The target was 2,3-bisphosphoglycerate-dependent phosphoglycerate mutase from Rhodobacterales.

Target sequence: MSKTLIVMRHAKSSWDFPFDDFDRPLNARGYKAANALGDWLRTQNLAPDETFCSAAKRAQETGAGLDLSIALTQIKPLYMSSPDTLLDHVHQAKGDTVLVIAHNPGIGEFVENLAANAPNHERFFDYPSGATTVFECDITDWRDLTWSSAKVVQFVIPRELP

Starting minibinder sequence: NELDEYLATLSPEEDQEEEDQEMLEAFEKALEKSTKEYGKKEFAEEVVPSIAQQLIMKAYNQEISEEAAEKGLKILMKVYKEYMAQ

Predicted complex (target, then binder):
Amino acid sequence: MSKTLIVMRHAKSSWDFPFDDFDRPLNARGYKAANALGDWLRTQNLAPDETFCSAAKRAQETGAGLDLSIALTQIKPLYMSSPDTLLDHVHQAKGDTVLVIAHNPGIGEFVENLAANAPNHERFFDYPSGATTVFECDITDWRDLTWSSAKVVQFVIPRELP
Amino acid sequence: NELDEYLATLSPEEDQEEEDQEMLEAFEKALEKSTKEYGKKEFAEEVVPSIAQQLIMKAYNQEISEEAAEKGLKILMKVYKEYMAQ
């Protein structure tokens, strides 16, 4: 029995300078990228049944743009979180197909540390806005997820999508 | 299509340079706008510190390079000096 973990860095954000980084939204390309990522998930028959989404505006807007069938979570501790914090949250998951949306550098480090073998794609290592990794995890309980254990089955970036 | 294929071949460094340039162009426009919206006191005491912090945060989040953040800070100081001299 296996679990699916989808790990996404929020899409491209606005360069407008609001007073608070937490409230910074996506830009036009970011909204389009979020929609394309949502369409891609559907064409891959990937339907998240649980989310762990940073409460920051740009992460929330990325998640909203996916047009998921479930509600997004708003988790403030995931704003600029470490890989350990991300893993701690994933360990609490109850679903079978879990989506995480968060920020660099933590989310890039998280996927790199979690992967059993890195994919043959150079952008896996700098994890640009909208980068998305699909892991297949050979576990029955999310608490058993460990570093270096998850098989990368797909990796995409928005500019590669239709 | 050929454009999508070309863009997909950009190195991480080329992609970062594009992001940096987009940020710097938007930054300069936003900064000029703020000198029209804020008086000198508020610009110096509220706007400048807020913008400087955001440049550092964008570099930390790897949305821009450290080099671009440095360039942004130099532009900020240039505009500050010009505005204060008016």

Every structure described here, and every gain, loss or tie, was estimated by computation rather than measured.

## Mutant 1: Q54R

The starting design served as the first reference. Its Q54, in helix 3, lay against target F17 and hydrogen-bonded to the backbone of target P18. In a word, the prediction for Q54R was worse, and by a wide margin. The mutant could not be placed reliably on the target. Arginine may have been too long to preserve glutamine's backbone bond.

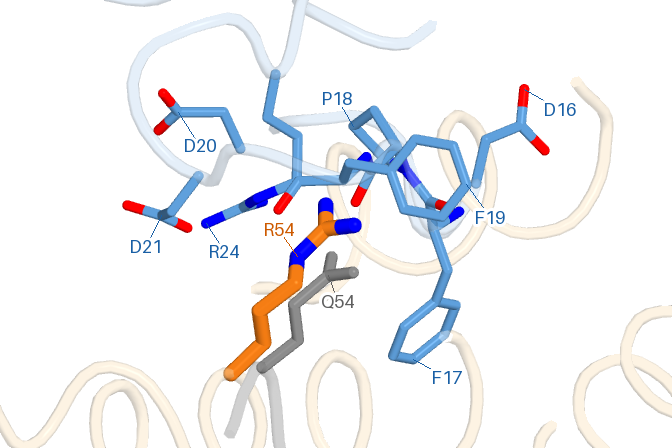
Q54R laid onto the reference pose near target F17, P18 and R24, with the old side chain gray, the new one orange and target residues blue. Throughout, dashed lines are the polar contacts of just the one model drawn; the text follows the consensus of the predictions, so the two can differ.

## Mutant 2: L10D+K58E

Binder L10, in a loop, grazed target R159, while K58 in helix 3 rested against target W15 and the like-charged R24. Taken together, the swaps were predicted to bind far less tightly than the reference. No dependable pose emerged. Reversing a charge beside an arginine looks attractive, but it may have cost the packing of lysine's long chain. L10D could equally have been responsible.

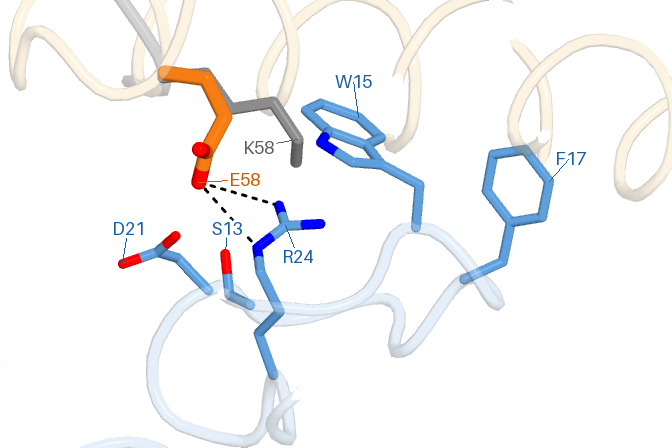
K58E with target S13, W15, F17, D21 and R24.

## Mutant 3: P12D+E19D

In binder helix 2, P12 touched target E122 and R123, and E19 formed a salt bridge with target K12. The P12D+E19D mutant was one to drop, with much weaker predicted binding. Its position on the target was uncertain. Losing the proline ring or shortening the acid's reach could each have hurt.

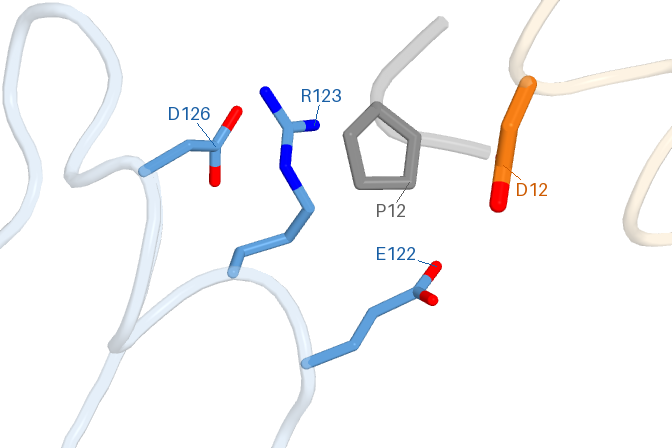
P12D laid onto the reference pose beside target E122, R123 and D126.

## Mutant 4: A8E+P12D

Binder A8, in helix 1, only brushed target R159, and P12 sat against target E122 and R123. Frankly, A8E+P12D looked like a step backward in the prediction, though a smaller one than the previous pair. Again there was no trustworthy pose. The shared P12D came under suspicion, but neither pair isolated it.

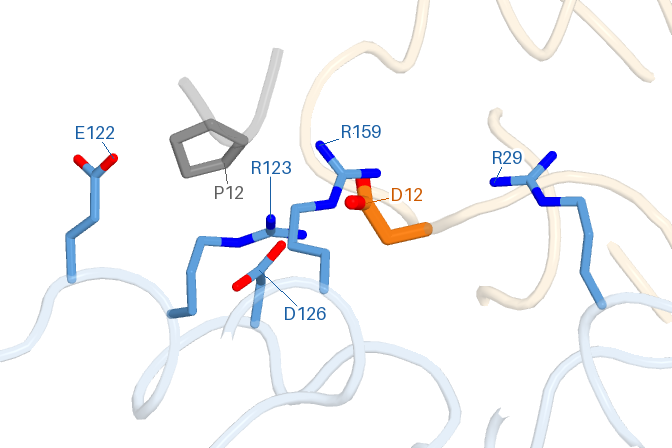
P12D overlaid on the reference pose, with target R29, E122, R123, D126 and R159.

## Mutant 5: P12S

This swap changed only the binder proline that met target E122 and R123. The short verdict on P12S was worse, with a large predicted loss and no settled pose. Since serine is uncharged, repulsion could not be the whole story at this position. The ring itself probably mattered, through its packing or by stiffening the start of helix 2.

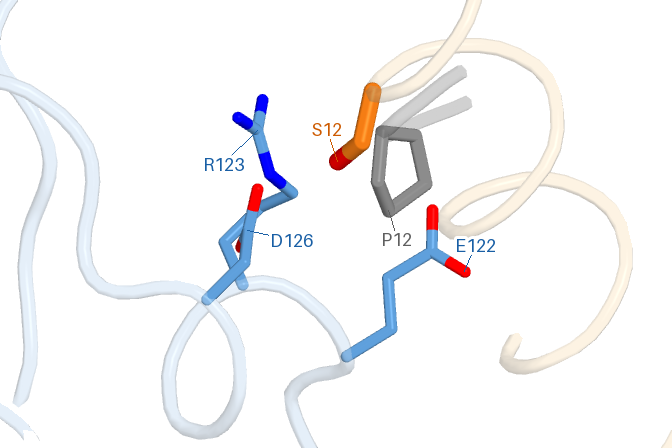
P12S laid onto the reference pose near target E122, R123 and D126.

## Mutant 6: E19Y+Y60M

Binder E19 paired with target K12, and Y60 in helix 3 leaned on target M80 and P105. As a pair, E19Y+Y60M was expected to hold the target far more loosely than the reference. The complex was too uncertain to read contacts from. A charge and an aromatic ring had left their sites together, so the blame could not be divided.

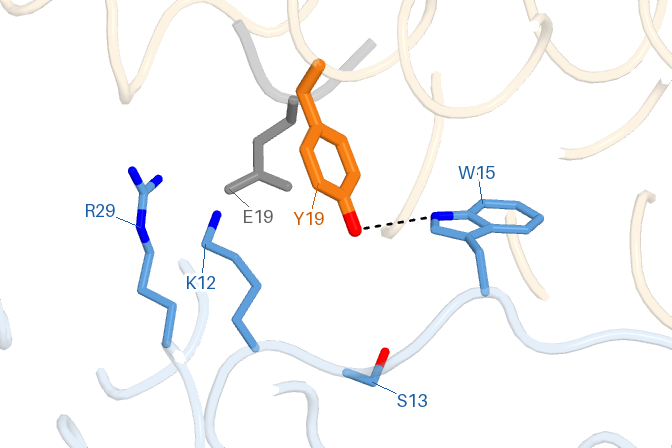
E19Y with target K12, S13, W15 and R29.

## Mutant 7: F27L

Binder F27, in helix 2, pressed against target F17. The F27L mutant was a keeper, predicted to bind far better, and it became the reference. Leucine still touched target F17, while binder E19 and E22 gained packing against target W15, with E22 also hydrogen-bonding to it. The smaller side chain plausibly let helix 2 settle against this target loop while keeping the hydrophobic contact.

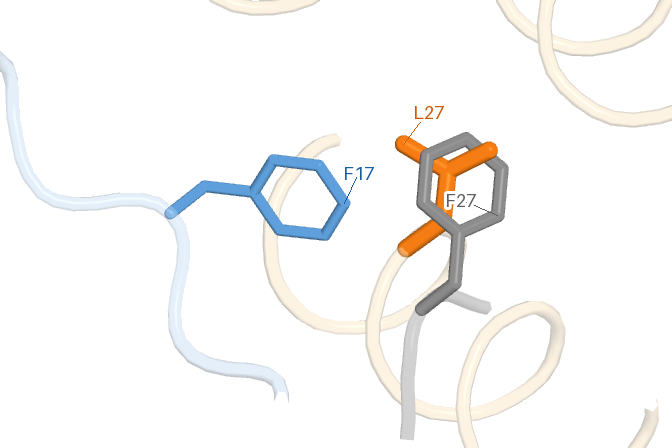
F27L beside target F17.

## Mutant 8: Q54F

In the new reference, binder Q54 still met target F17 and the backbone of target P18. Honestly, the modelled Q54F mutant looked like a long step backward. The ring reached target W15, F17, F19 and D21, and salt bridges appeared elsewhere, but the backbone bond vanished. Binder E22 also lost target W15, and I51 lost target F17. Alongside Q54R, this suggested that glutamine's fit and hydrogen bond outweighed extra contact area.

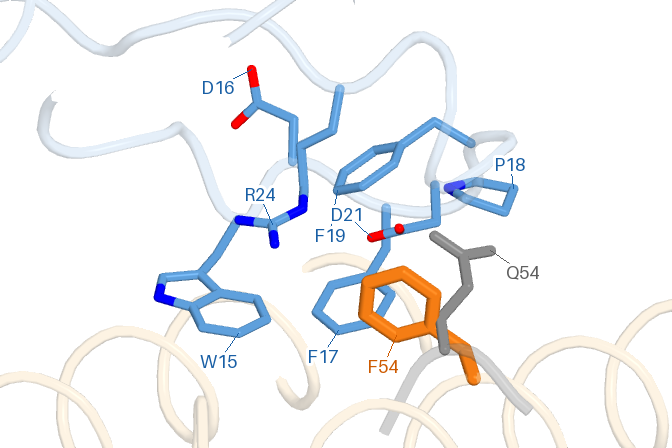
Q54F among target W15, F17, P18, F19 and D21.

## Mutant 9: D15E+L55I

Binder D15, in helix 2, formed salt bridges with target R123 and R159, and L55 in helix 3 touched target F17. One word for the predicted binding of D15E+L55I was better, and both swaps joined the reference. E15 kept both arginines and added target K12, while I55 stayed on target F17. Glutamate's longer reach was a plausible explanation, although neither swap was tested alone.

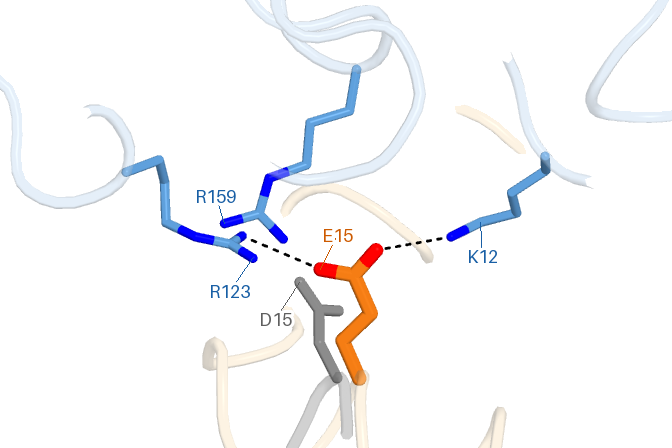
D15E with target K12, R123 and R159.

## Mutant 10: V47F

Binder V47, in helix 3, lay against target F19. Taken alone, V47F was predicted to bind about as tightly as the reference, so valine stayed. The phenylalanine found no consistent partner on the target, which suggested that this contact contributed little.

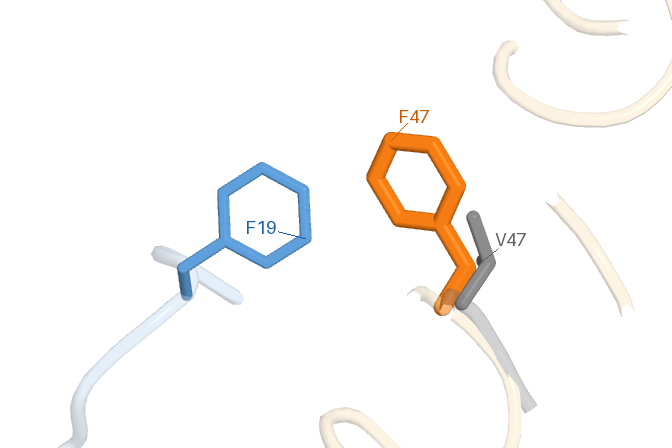
V47F near target F19.

## Mutant 11: E18F+E46K

Binder E18, in helix 2, had no lasting target contact, and E46 in helix 3 skimmed target F19. E18F+E46K was one to keep: predicted binding improved, and it became the reference. F18 only grazed target R29, and K46 remained marginal. Elsewhere, binder E19 took over from E22 in hydrogen-bonding to target W15, and M57 gained target D21. These contacts did not clearly explain the gain or single out either swap.

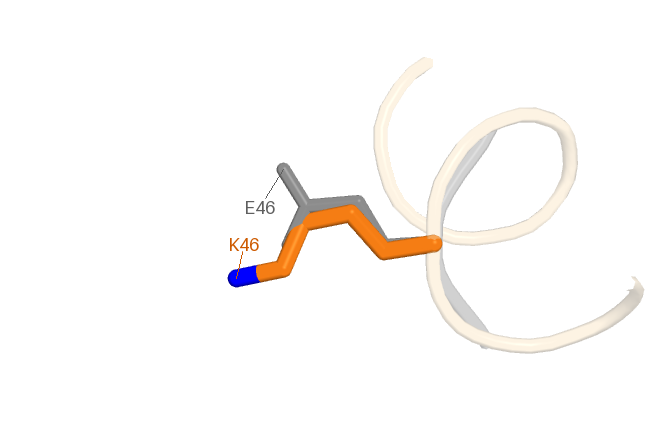
E46K, with no target residue close enough to be drawn.

## Mutant 12: M57L+E63N

Binder M57, in helix 3, contacted target D21 and M80. E63, in the following loop, touched target W15 and formed salt bridges with target R24 and R58. M57L+E63N looked like a computed setback and was left behind. L57 kept the same partners, whereas N63 retained target W15 but traded both salt bridges for a hydrogen bond to target R24. The missing charge was the likelier cause, though M57L could have contributed.

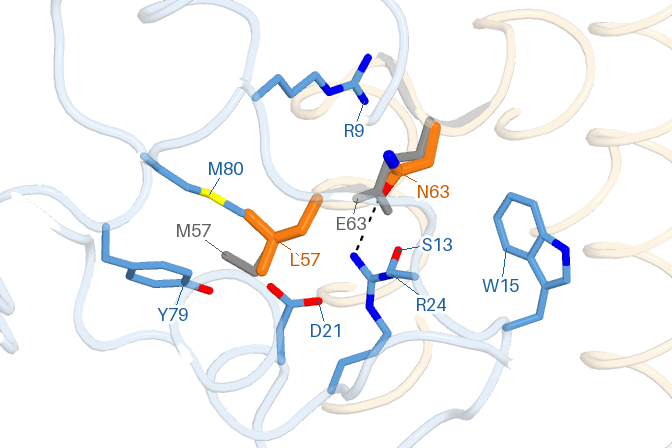
M57L+E63N with target W15, D21, R24 and M80.

## Mutant 13: I55V

Binder I55 rested on target F17. Summed up in a word, the prediction for I55V was neutral, and isoleucine stayed. Valine still reached target F17, although binder Y38 and V47 lost touch with target F19. As with V47F, some packing around that ring seemed dispensable.

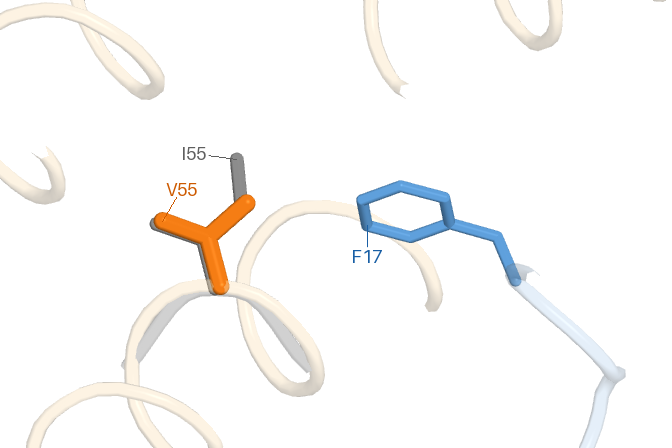
I55V beside target F17.

## Mutant 14: E22M

By now binder E22, in helix 2, made only glancing contact with target W15. On its own, E22M was expected to bind about as well as the reference, and it was not adopted. Binder M22 and F18 settled against target W15, but M23 and K58 lost that contact, and K58 also left target R24. The new packing apparently just replaced the old.

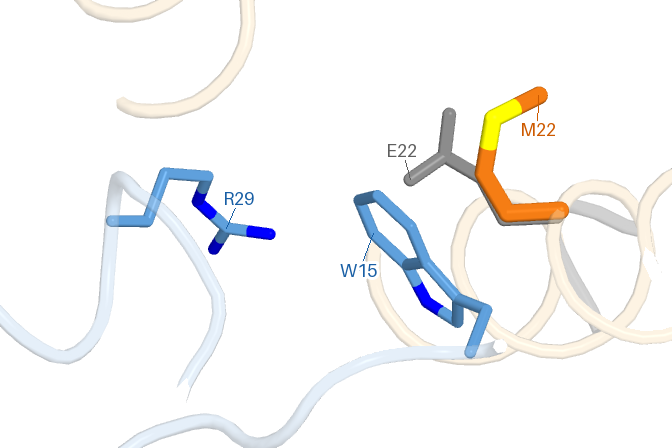
E22M with target W15 and R29.

## Mutant 15: E19Q+L27W

Binder E19 formed salt bridges with target K12 and R29 and a hydrogen bond with target W15, while L27 sat on target F17. E19Q+L27W was a discard, with far poorer computed binding. Q19 scarcely reached target K12, and binder E15 lost its bridge to that lysine. W27 still touched target F17. Both the lost charge and the return of bulk at position 27 were plausible causes, and new hydrogen bonds to target S13 and S14 did not compensate.

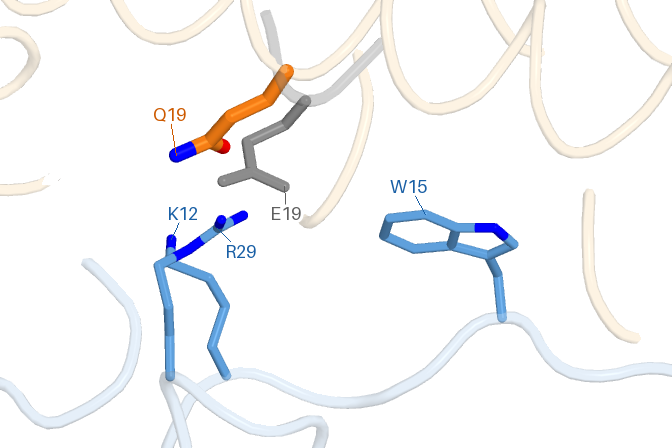
E19Q with target K12, W15 and R29.

## Mutant 16: E22P

This swap returned to binder E22, at the fringe of target W15. In the model, E22P honestly looked like a step back. Proline nestled against the tryptophan, but binder L7, L10 and E15 lost contacts with target R29, R159 and K12, respectively. Since methionine had been tolerated, the trouble was probably proline's backbone, which cannot donate a helical hydrogen bond and may have distorted helix 2.

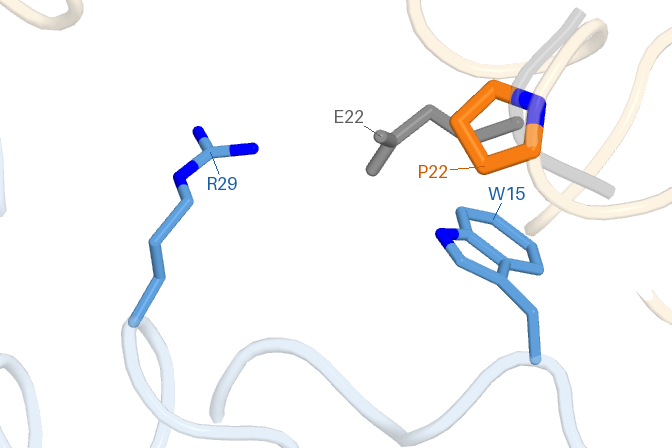
E22P near target W15 and R29.

## Mutant 17: M23Y

Binder M23, in helix 2, lay against target W15 and F17. The one-word prediction for M23Y was neutral, so methionine remained. Tyrosine touched both rings, while binder E19 lost its hydrogen bond to target W15 and M57 lost target D21. The site seemed to have room for an aromatic residue without rewarding it.

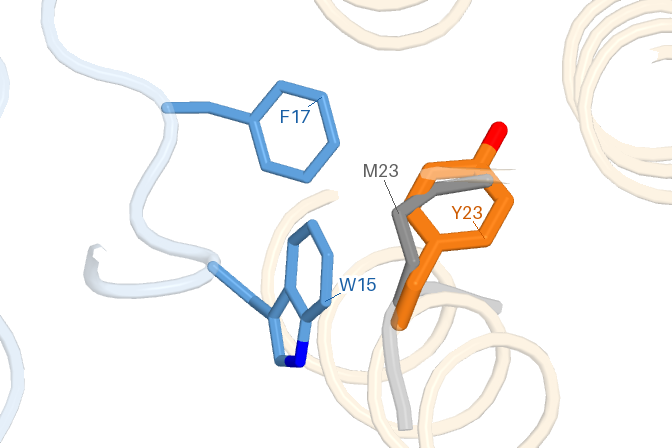
M23Y with target W15 and F17.

## Mutant 18: A26S

Binder A26, also in helix 2, tucked against target W15. By itself, A26S was predicted to bind about as tightly as the reference, and alanine stayed. Serine kept the packing and added a hydrogen bond to the tryptophan's backbone. That bond may only have repaid the cost of taking the hydroxyl out of water.

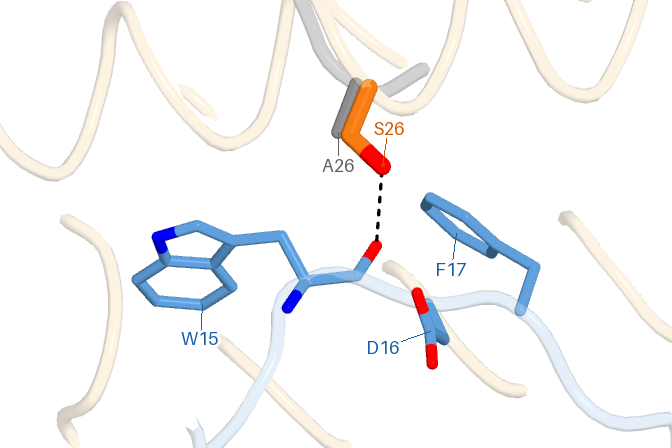
A26S with target W15, D16 and F17.

## What the predictions favored

The best design in the series carried D15E+E18F+F27L+E46K+L55I. It ranked far above the start in predicted binding, and its interface was modelled with confidence.

Final sequence: NELDEYLATLSPEEEQEFEDQEMLEALEKALEKSTKEYGKKEFAEKVVPSIAQQIIMKAYNQEISEEAAEKGLKILMKVYKEYMAQ

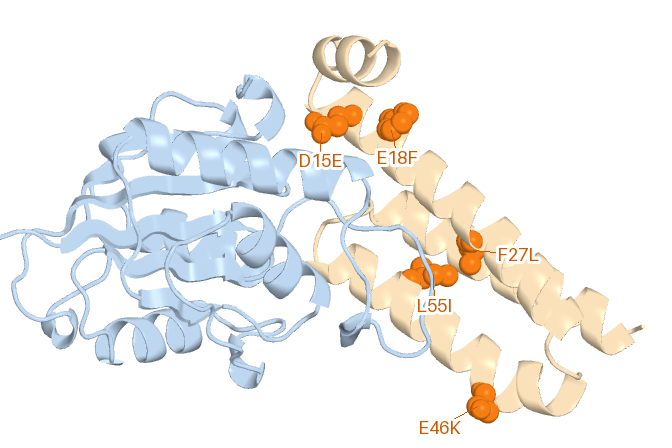
The final complex, with the target pale blue, the binder pale orange and side chains that differ from the start as orange spheres.

The predictions favored a binder that covered target W15 and F17 with modestly sized hydrophobic side chains. Leucine in place of phenylalanine at binder position 27 gave the one gain traceable to a single swap. Nearby positions were more forgiving: 23 accepted methionine or tyrosine, 26 alanine or serine, and 55 isoleucine or valine.

Around that core, the preferred designs set acids against the target's basic residues: binder E15 against K12, R123 and R159, binder E19 against K12 and R29, and binder E63 against R24 and R58. The evidence for these came from paired swaps, as did the case for binder F18, K46, K58 and Y60. Single swaps argued more directly for keeping proline at 12 and glutamine at 54, with its bond to the target backbone.

The changes to avoid, by these predictions, were larger side chains at binder position 54, aromatic bulk at 27, replacing P12, putting proline at 22 and probably neutralizing the interface glutamates at 19 and 63. Added contacts were a poor guide when they displaced ones that already fitted.